The target was UPF0102 protein RUM_08570, from Bacillota: MTIGKLGEIAVREYLVQQGCFVVQCNYHAAGGHHEEIDIIACDGKHLIFTEVKSRKEGAMVAAQLALTPQKRRRVLLCAQRFLMNHTSFACYQPRFDVACVTFRGRQVVGLEYYPNAFSLYDTAL

The starting design was a 70-residue minibinder: GRRERLLRDAERKERRYKRLMAEFFEKFKEEAGMTLSELNARSPEAKRAHEELTRAFREFHAAERRYLAA

Co-folded model of the target and the binder:
């Protein structure tokens, strides 16, 4: 099991502990081979689309909290398709979050959660 | 085999979790705009339903971990 998958599992548990419920994992929009939402959750006010980034402890590359403009656009389009296909969630306000999970081997040693990492109406392409 | 049995168990628990989530959503969707914590404080029925949903998630989560470790 990869640290990518382990990180997604850790963030799902974190979100449940924060009082959310998990709506969908690994949602793929139709025709999007590389466009996926890692976790869709709901806290009663928001429909939360969370991107999970897993990394090994001591990695020298700066954590990329902000997604590239291209990745942001792909995530936004994928979230819009989810909402179009699941109209019962239209009453919730969309929110886009990022979680960074740090591993020592297969053990989680850090989890940083960033709500509102970007917005649905963000035009930064 | 064992791996197939673990997968079927995880899938069964996932279906139960999703069913409970759909029931919770349908029953309390008119309360959108209130956090689940706020709703639970105002509604003992919502609190009980949310607790059951959380237990079902944890059962599914544990079953999935067993399958992925197999």

The site had two main parts. Around the target's strand residues Phe21, Val22 and Val23 lay a hydrophobic patch, bordered by loops carrying Asp43, Gly44, Lys45, Phe89 and Tyr92. Beside it, a target helix presented Ile9, Arg12, Glu13 and Val16. The binder's first helix covered the patch, the following loop and the start of its second helix made backbone hydrogen bonds to the target, and its third helix ran along the target helix.

All structures and binding effects here were computed with a model, and none was measured. Each variant was compared with the baseline, meaning the best design up to that point.

## Leu53 to Phe

Changing leucine 53 to phenylalanine was predicted to weaken binding sharply. From the third helix, the leucine had rested against the target's Phe21, but the variant could not be placed reliably on the target. An aromatic ring may have been too bulky for that space.

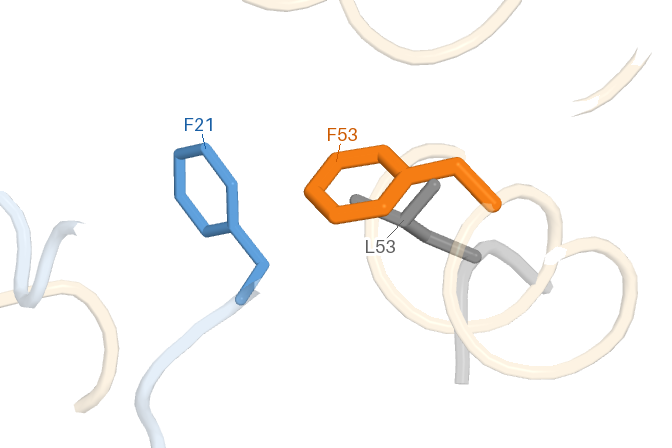
Binder Leu53 to Phe, with the old side chain in gray, the new one in orange and target Phe21 in blue. These views use one predicted model apiece and draw its polar contacts as dashes; the description keeps to bonds found in a majority of the models.

## Met34 to Lys

Editing methionine 34 to lysine was predicted to impair binding. This loop residue had only grazed the target's Asp43, Gly44 and Lys45, and lysine still brushed the latter two. Such faint contacts explained little, though a positive charge near Lys45 may have been unfavorable.

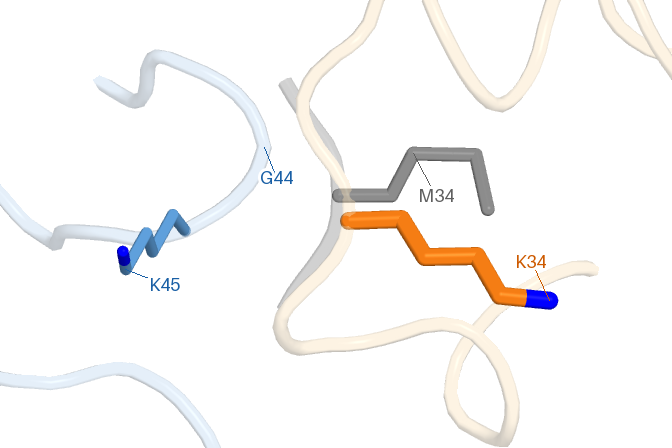
Binder Met34 to Lys, beside target Gly44 and Lys45.

## Gly33 to Trp

Predicted binding weakened greatly on changing glycine 33 to tryptophan. The glycine had formed a backbone hydrogen bond with the target's Gly44, whereas the variant had no dependable bound arrangement. Glycine allows close approaches and unusual backbone angles, and this loop may have needed either.

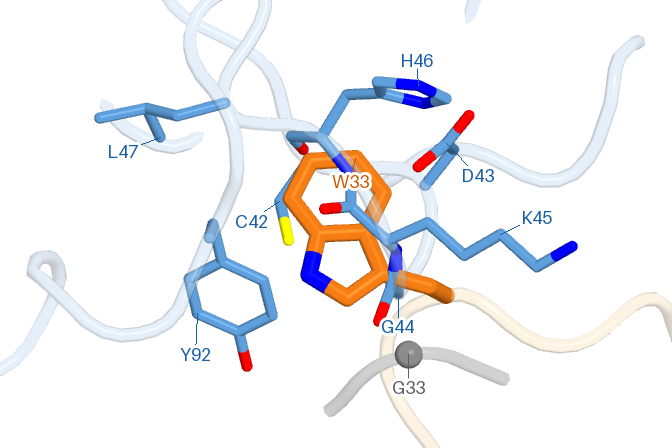
Binder Gly33 to Trp, overlaid on the earlier design's pose, with target Cys42 through Leu47 and Tyr92.

## Met21 to Pro

The edit of methionine 21 to proline was predicted to weaken binding. Both side chains lay against the target's Phe21 and Val23, so the contacts did not explain the loss. Proline lacks a backbone amide hydrogen and may have disturbed the binder's first helix.

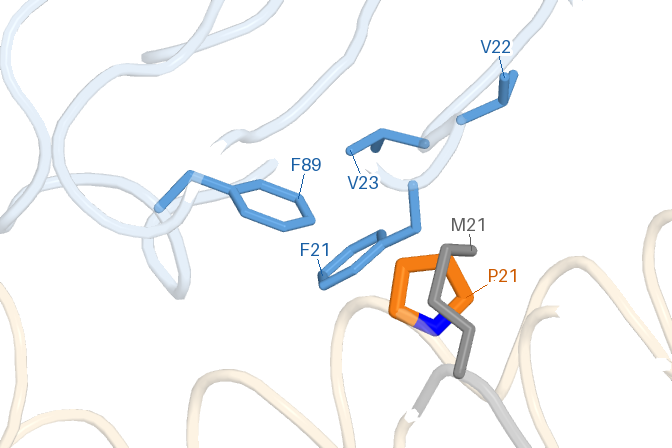
Binder Met21 to Pro, with target Phe21, Val22, Val23 and Phe89.

## Lys29 to Phe

Switching lysine 29 to phenylalanine, also in the first helix, impaired predicted binding. The lysine had no lasting contact, while the ring reached the target's Phe21, Gly44 and Tyr92. However, binder Gly33 lost its hydrogen bond to that Gly44, and binder Leu36 stopped packing against it. The added packing seemed to come at the expense of the loop's fit.

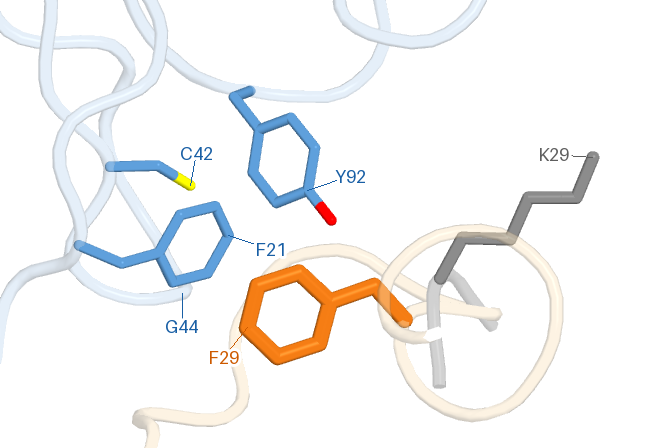
Binder Lys29 to Phe, with target Phe21, Cys42, Gly44 and Tyr92.

## Phe57 to Ile

Changing phenylalanine 57 to isoleucine was predicted to improve binding, and this variant became the baseline. The ring had touched the target's Arg12, Val16 and Val22, of which isoleucine kept only Val22.

Farther along the third helix, binder His61 gained a hydrogen bond to target Arg12 and contact with target Glu13, while binder Glu64 met target Ile9. In exchange, binder Arg58 lost its salt bridge to Glu13, and binder Leu36 its contact with target Gly44. The smaller side chain may have let the two helices settle together more comfortably.

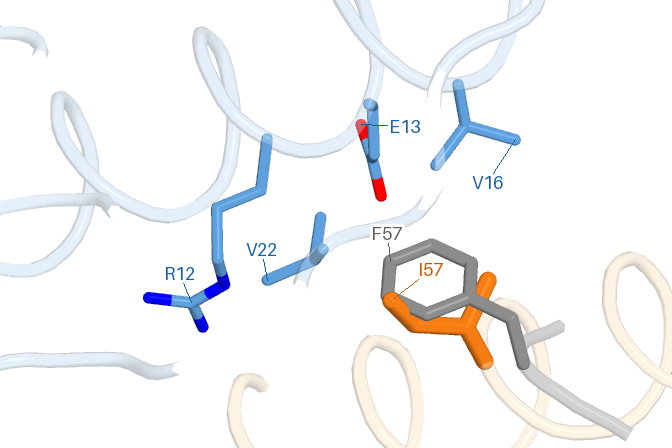
Binder Phe57 to Ile, with target Arg12, Glu13, Val16 and Val22.

## Glu64 to Trp

On that baseline, editing glutamate 64 to tryptophan was predicted to impair binding severely. The glutamate had leaned on the target's Ile9 and formed a salt bridge with its Arg12. No convincing complex emerged with tryptophan, which could have reflected the lost charge, the added bulk or both.

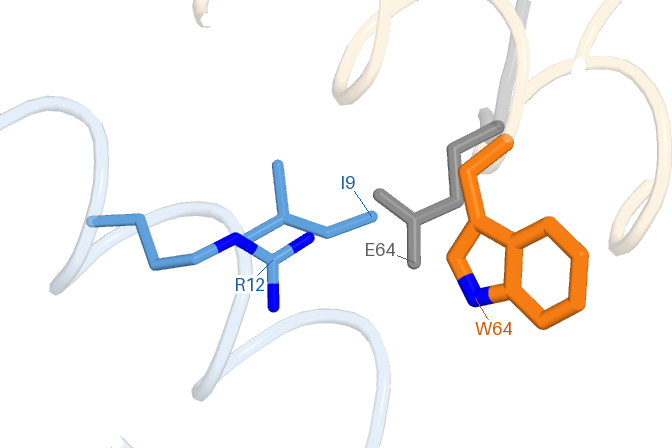
Binder Glu64 to Trp, overlaid on the earlier design's pose, with target Ile9 and Arg12.

## Phe25 to Gly

Much weaker binding was predicted after changing phenylalanine 25 to glycine. The ring had sat among the target's Phe21, Cys42, Phe89 and Tyr92, and without it the binder's placement became uncertain. Glycine probably left this hydrophobic patch uncovered and may also have loosened the first helix.

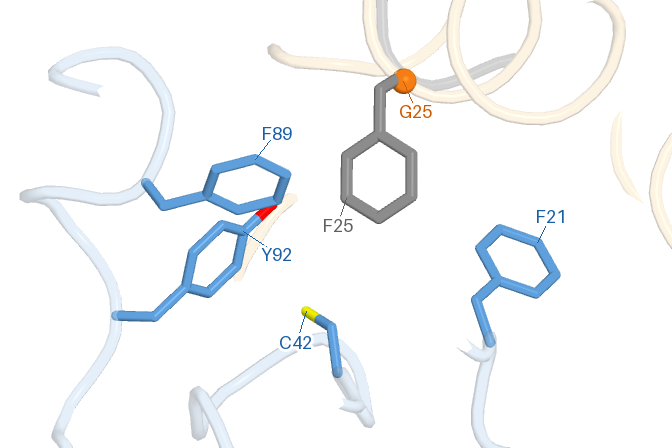
Binder Phe25 to Gly, overlaid on the earlier design's pose, with target Phe21, Cys42, Phe89 and Tyr92.

## Phe60 to Tyr

Converting phenylalanine 60 to tyrosine was predicted to weaken binding. Either ring, projecting from the third helix, only skimmed the target's Arg12, and binder Leu36 even regained contact with target Gly44. The contacts left the cost of the added hydroxyl unexplained.

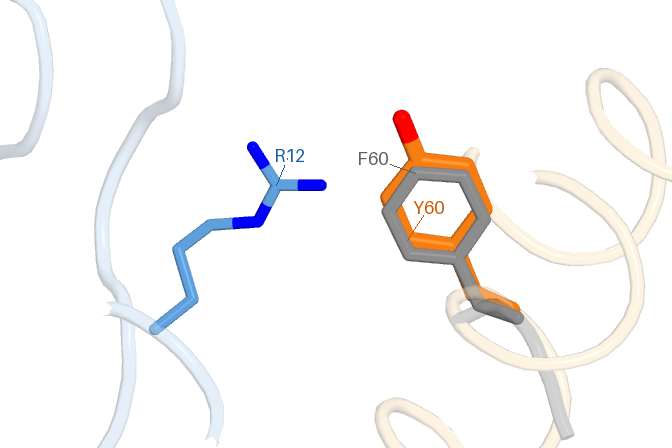
Binder Phe60 to Tyr, near target Arg12.

## His61 to Asp

The change of histidine 61 to aspartate greatly impaired predicted binding. Histidine had fitted against the target's Ile9, Arg12 and Glu13 and hydrogen bonded to the arginine, while the variant found no well-defined position. Although aspartate might seem a natural partner for Arg12, it offered less packing surface and may have been repelled by Glu13.

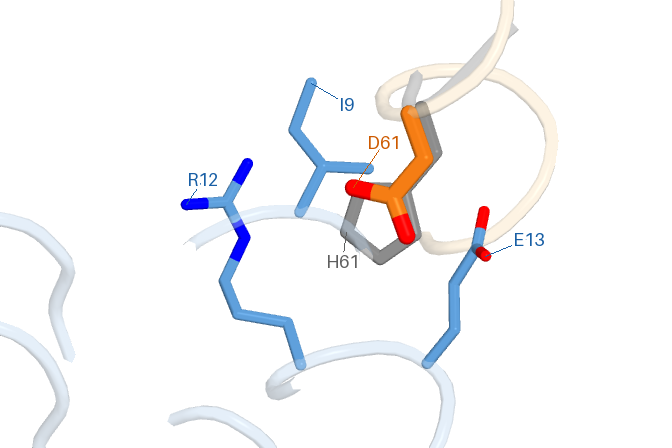
Binder His61 to Asp, overlaid on the earlier design's pose, with target Ile9, Arg12 and Glu13.

## Glu64 to Leu

Editing glutamate 64 to leucine was predicted to weaken binding sharply, and it gave no reliable complex. Leucine could in principle have packed against the target's Ile9, but it could not replace the salt bridge to Arg12. Together with the tryptophan variant, this suggested that losing the charge mattered more than size.

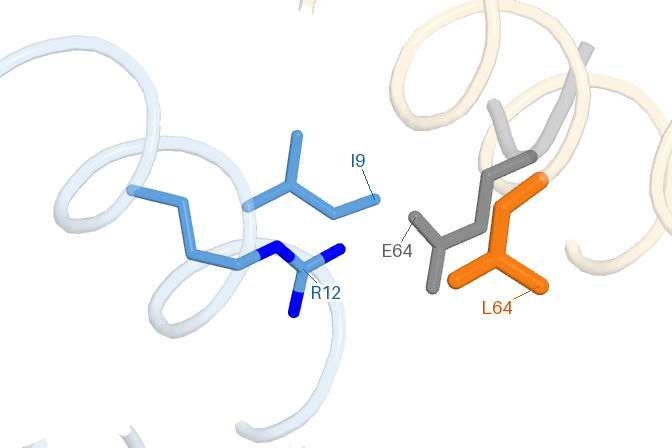
Binder Glu64 to Leu, overlaid on the earlier design's pose, with target Ile9 and Arg12.

## Glu4 to Arg

Changing glutamate 4 to arginine left predicted binding about the same, and the edit was not kept. Neither residue, near the start of the first helix, made a persistent contact with the target, which probably explained why reversing the charge was tolerated.

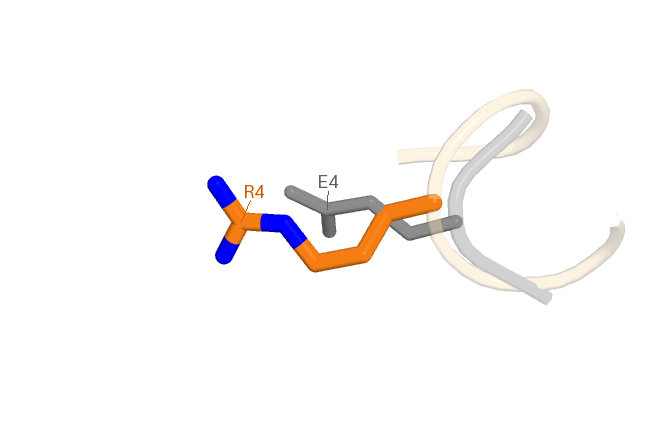
Binder Glu4 to Arg, with no target residue close enough to be drawn.

## Met21 to Lys

Switching methionine 21 to lysine was predicted to impair binding severely. In this baseline the methionine lay against the target's Val23, and the variant could not be positioned with confidence. The two side chains have similar reach, so the likely problem was a charge placed against a nonpolar surface.

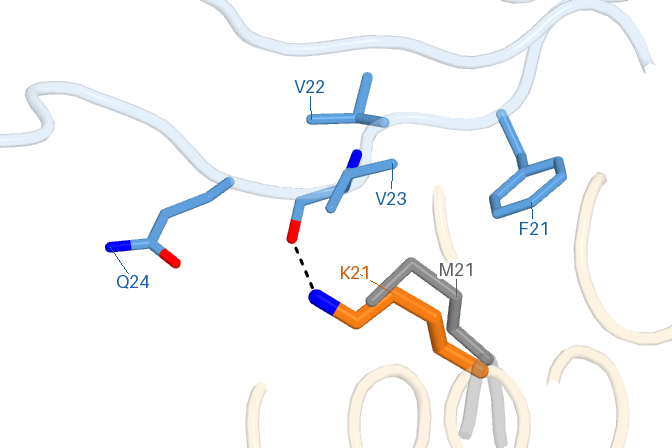
Binder Met21 to Lys, with target Phe21, Val22, Val23 and Gln24.

## Met21 to Ile

Weaker binding was predicted for methionine 21 to isoleucine. The side chain stayed hydrophobic, but its contact moved from the target's Val23 to Phe21. Taken with proline and lysine, this suggested a preference for a long, flexible, uncharged residue that sits well in a helix.

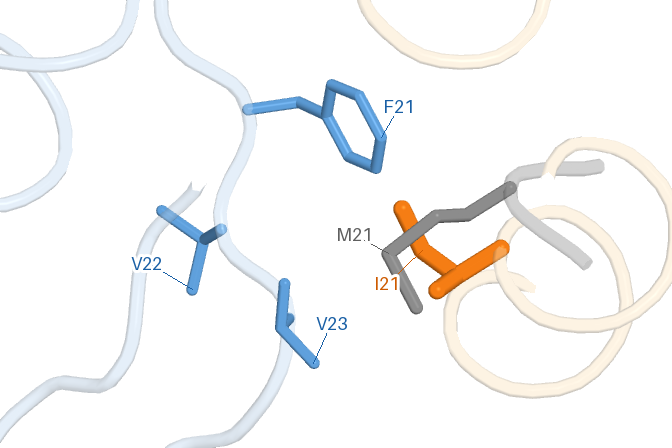
Binder Met21 to Ile, with target Phe21, Val22 and Val23.

## Phe25 to Leu

Changing phenylalanine 25 to leucine was predicted to strengthen binding greatly, and the edit joined Ile57 in the baseline. Leucine kept the contacts with the target's Phe21, Phe89 and Tyr92 but no longer reached Cys42.

Elsewhere, binder Lys18 gained a hydrogen bond to target Gln24, binder Leu36 returned to target Gly44, and binder Ile57 reached target Phe21. Binder Tyr17 lost its hydrogen bond to the backbone of target Val22. Given the glycine result, the position appeared to need hydrophobic filling, with leucine perhaps fitting among the target's rings more easily than another ring did.

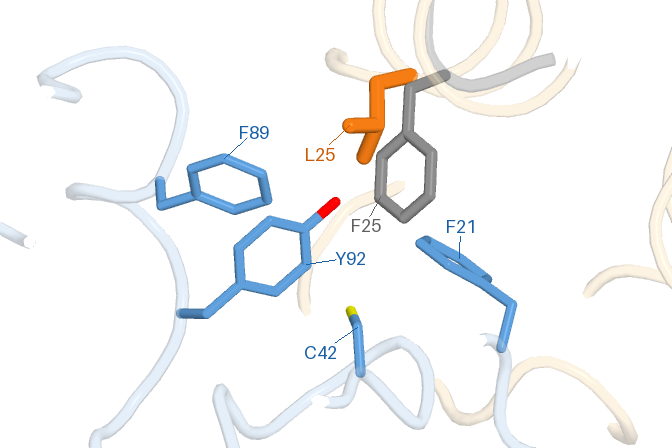
Binder Phe25 to Leu, with target Phe21, Cys42, Phe89 and Tyr92.

## Thr35 to Pro

The edit of threonine 35 to proline was predicted to improve binding and was carried forward. Both residues rested on the target's Lys45. Binder Met34 gained a backbone hydrogen bond with target Gly44, and binder His50 hydrogen bonded to the backbone of target Gly19, while binder Leu25 lost contact with target Tyr92. Proline restricts the backbone, and here it may have held the loop in a shape suited to pairing with the target.

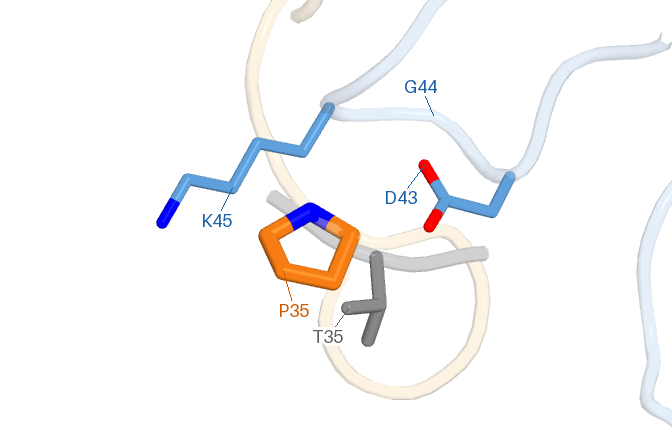
Binder Thr35 to Pro, with target Asp43, Gly44 and Lys45.

## The resulting design

The best design combined Leu25, Pro35 and Ile57 and was predicted to bind far more strongly than the start: GRRERLLRDAERKERRYKRLMAEFLEKFKEEAGMPLSELNARSPEAKRAHEELTRAIREFHAAERRYLAA

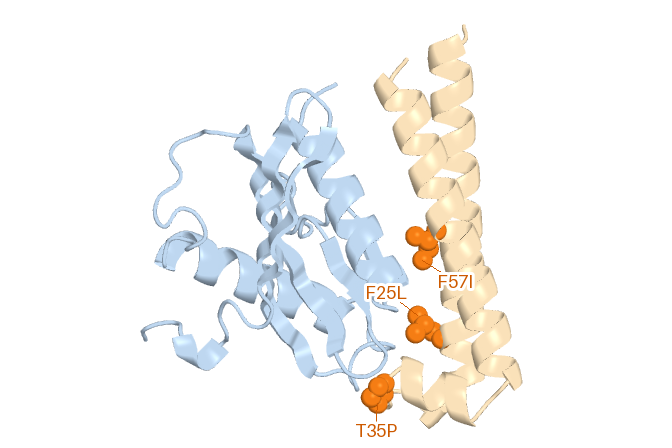
The whole final complex, with the target in pale blue, the binder in pale orange and the side chains that differ from the start as orange spheres.

## What the predictions favored

Around the target's Phe21, the predictions favored moderately sized hydrophobic side chains on the binder: Met21, Leu25, Leu53 and Ile57. Phenylalanine did less well at binder positions 25, 29, 53 and 57, even where it touched more of the target.

At the target's Asp43 to Lys45, they favored backbone pairing through binder Gly33, Met34 and Leu36, with proline at 35. Along the target helix, they favored polar residues that could also pack, with binder His61 and Glu64 each engaging both Arg12 and Ile9 on the target.

The clearest things to avoid in the binder were a bulky ring at 33 or 53, a positive charge at 21, removal of the side chain at 25, aspartate at 61 and a hydrophobic replacement for Glu64. Proline or isoleucine at 21, lysine at 34 and tyrosine at 60 carried smaller but clear predicted costs.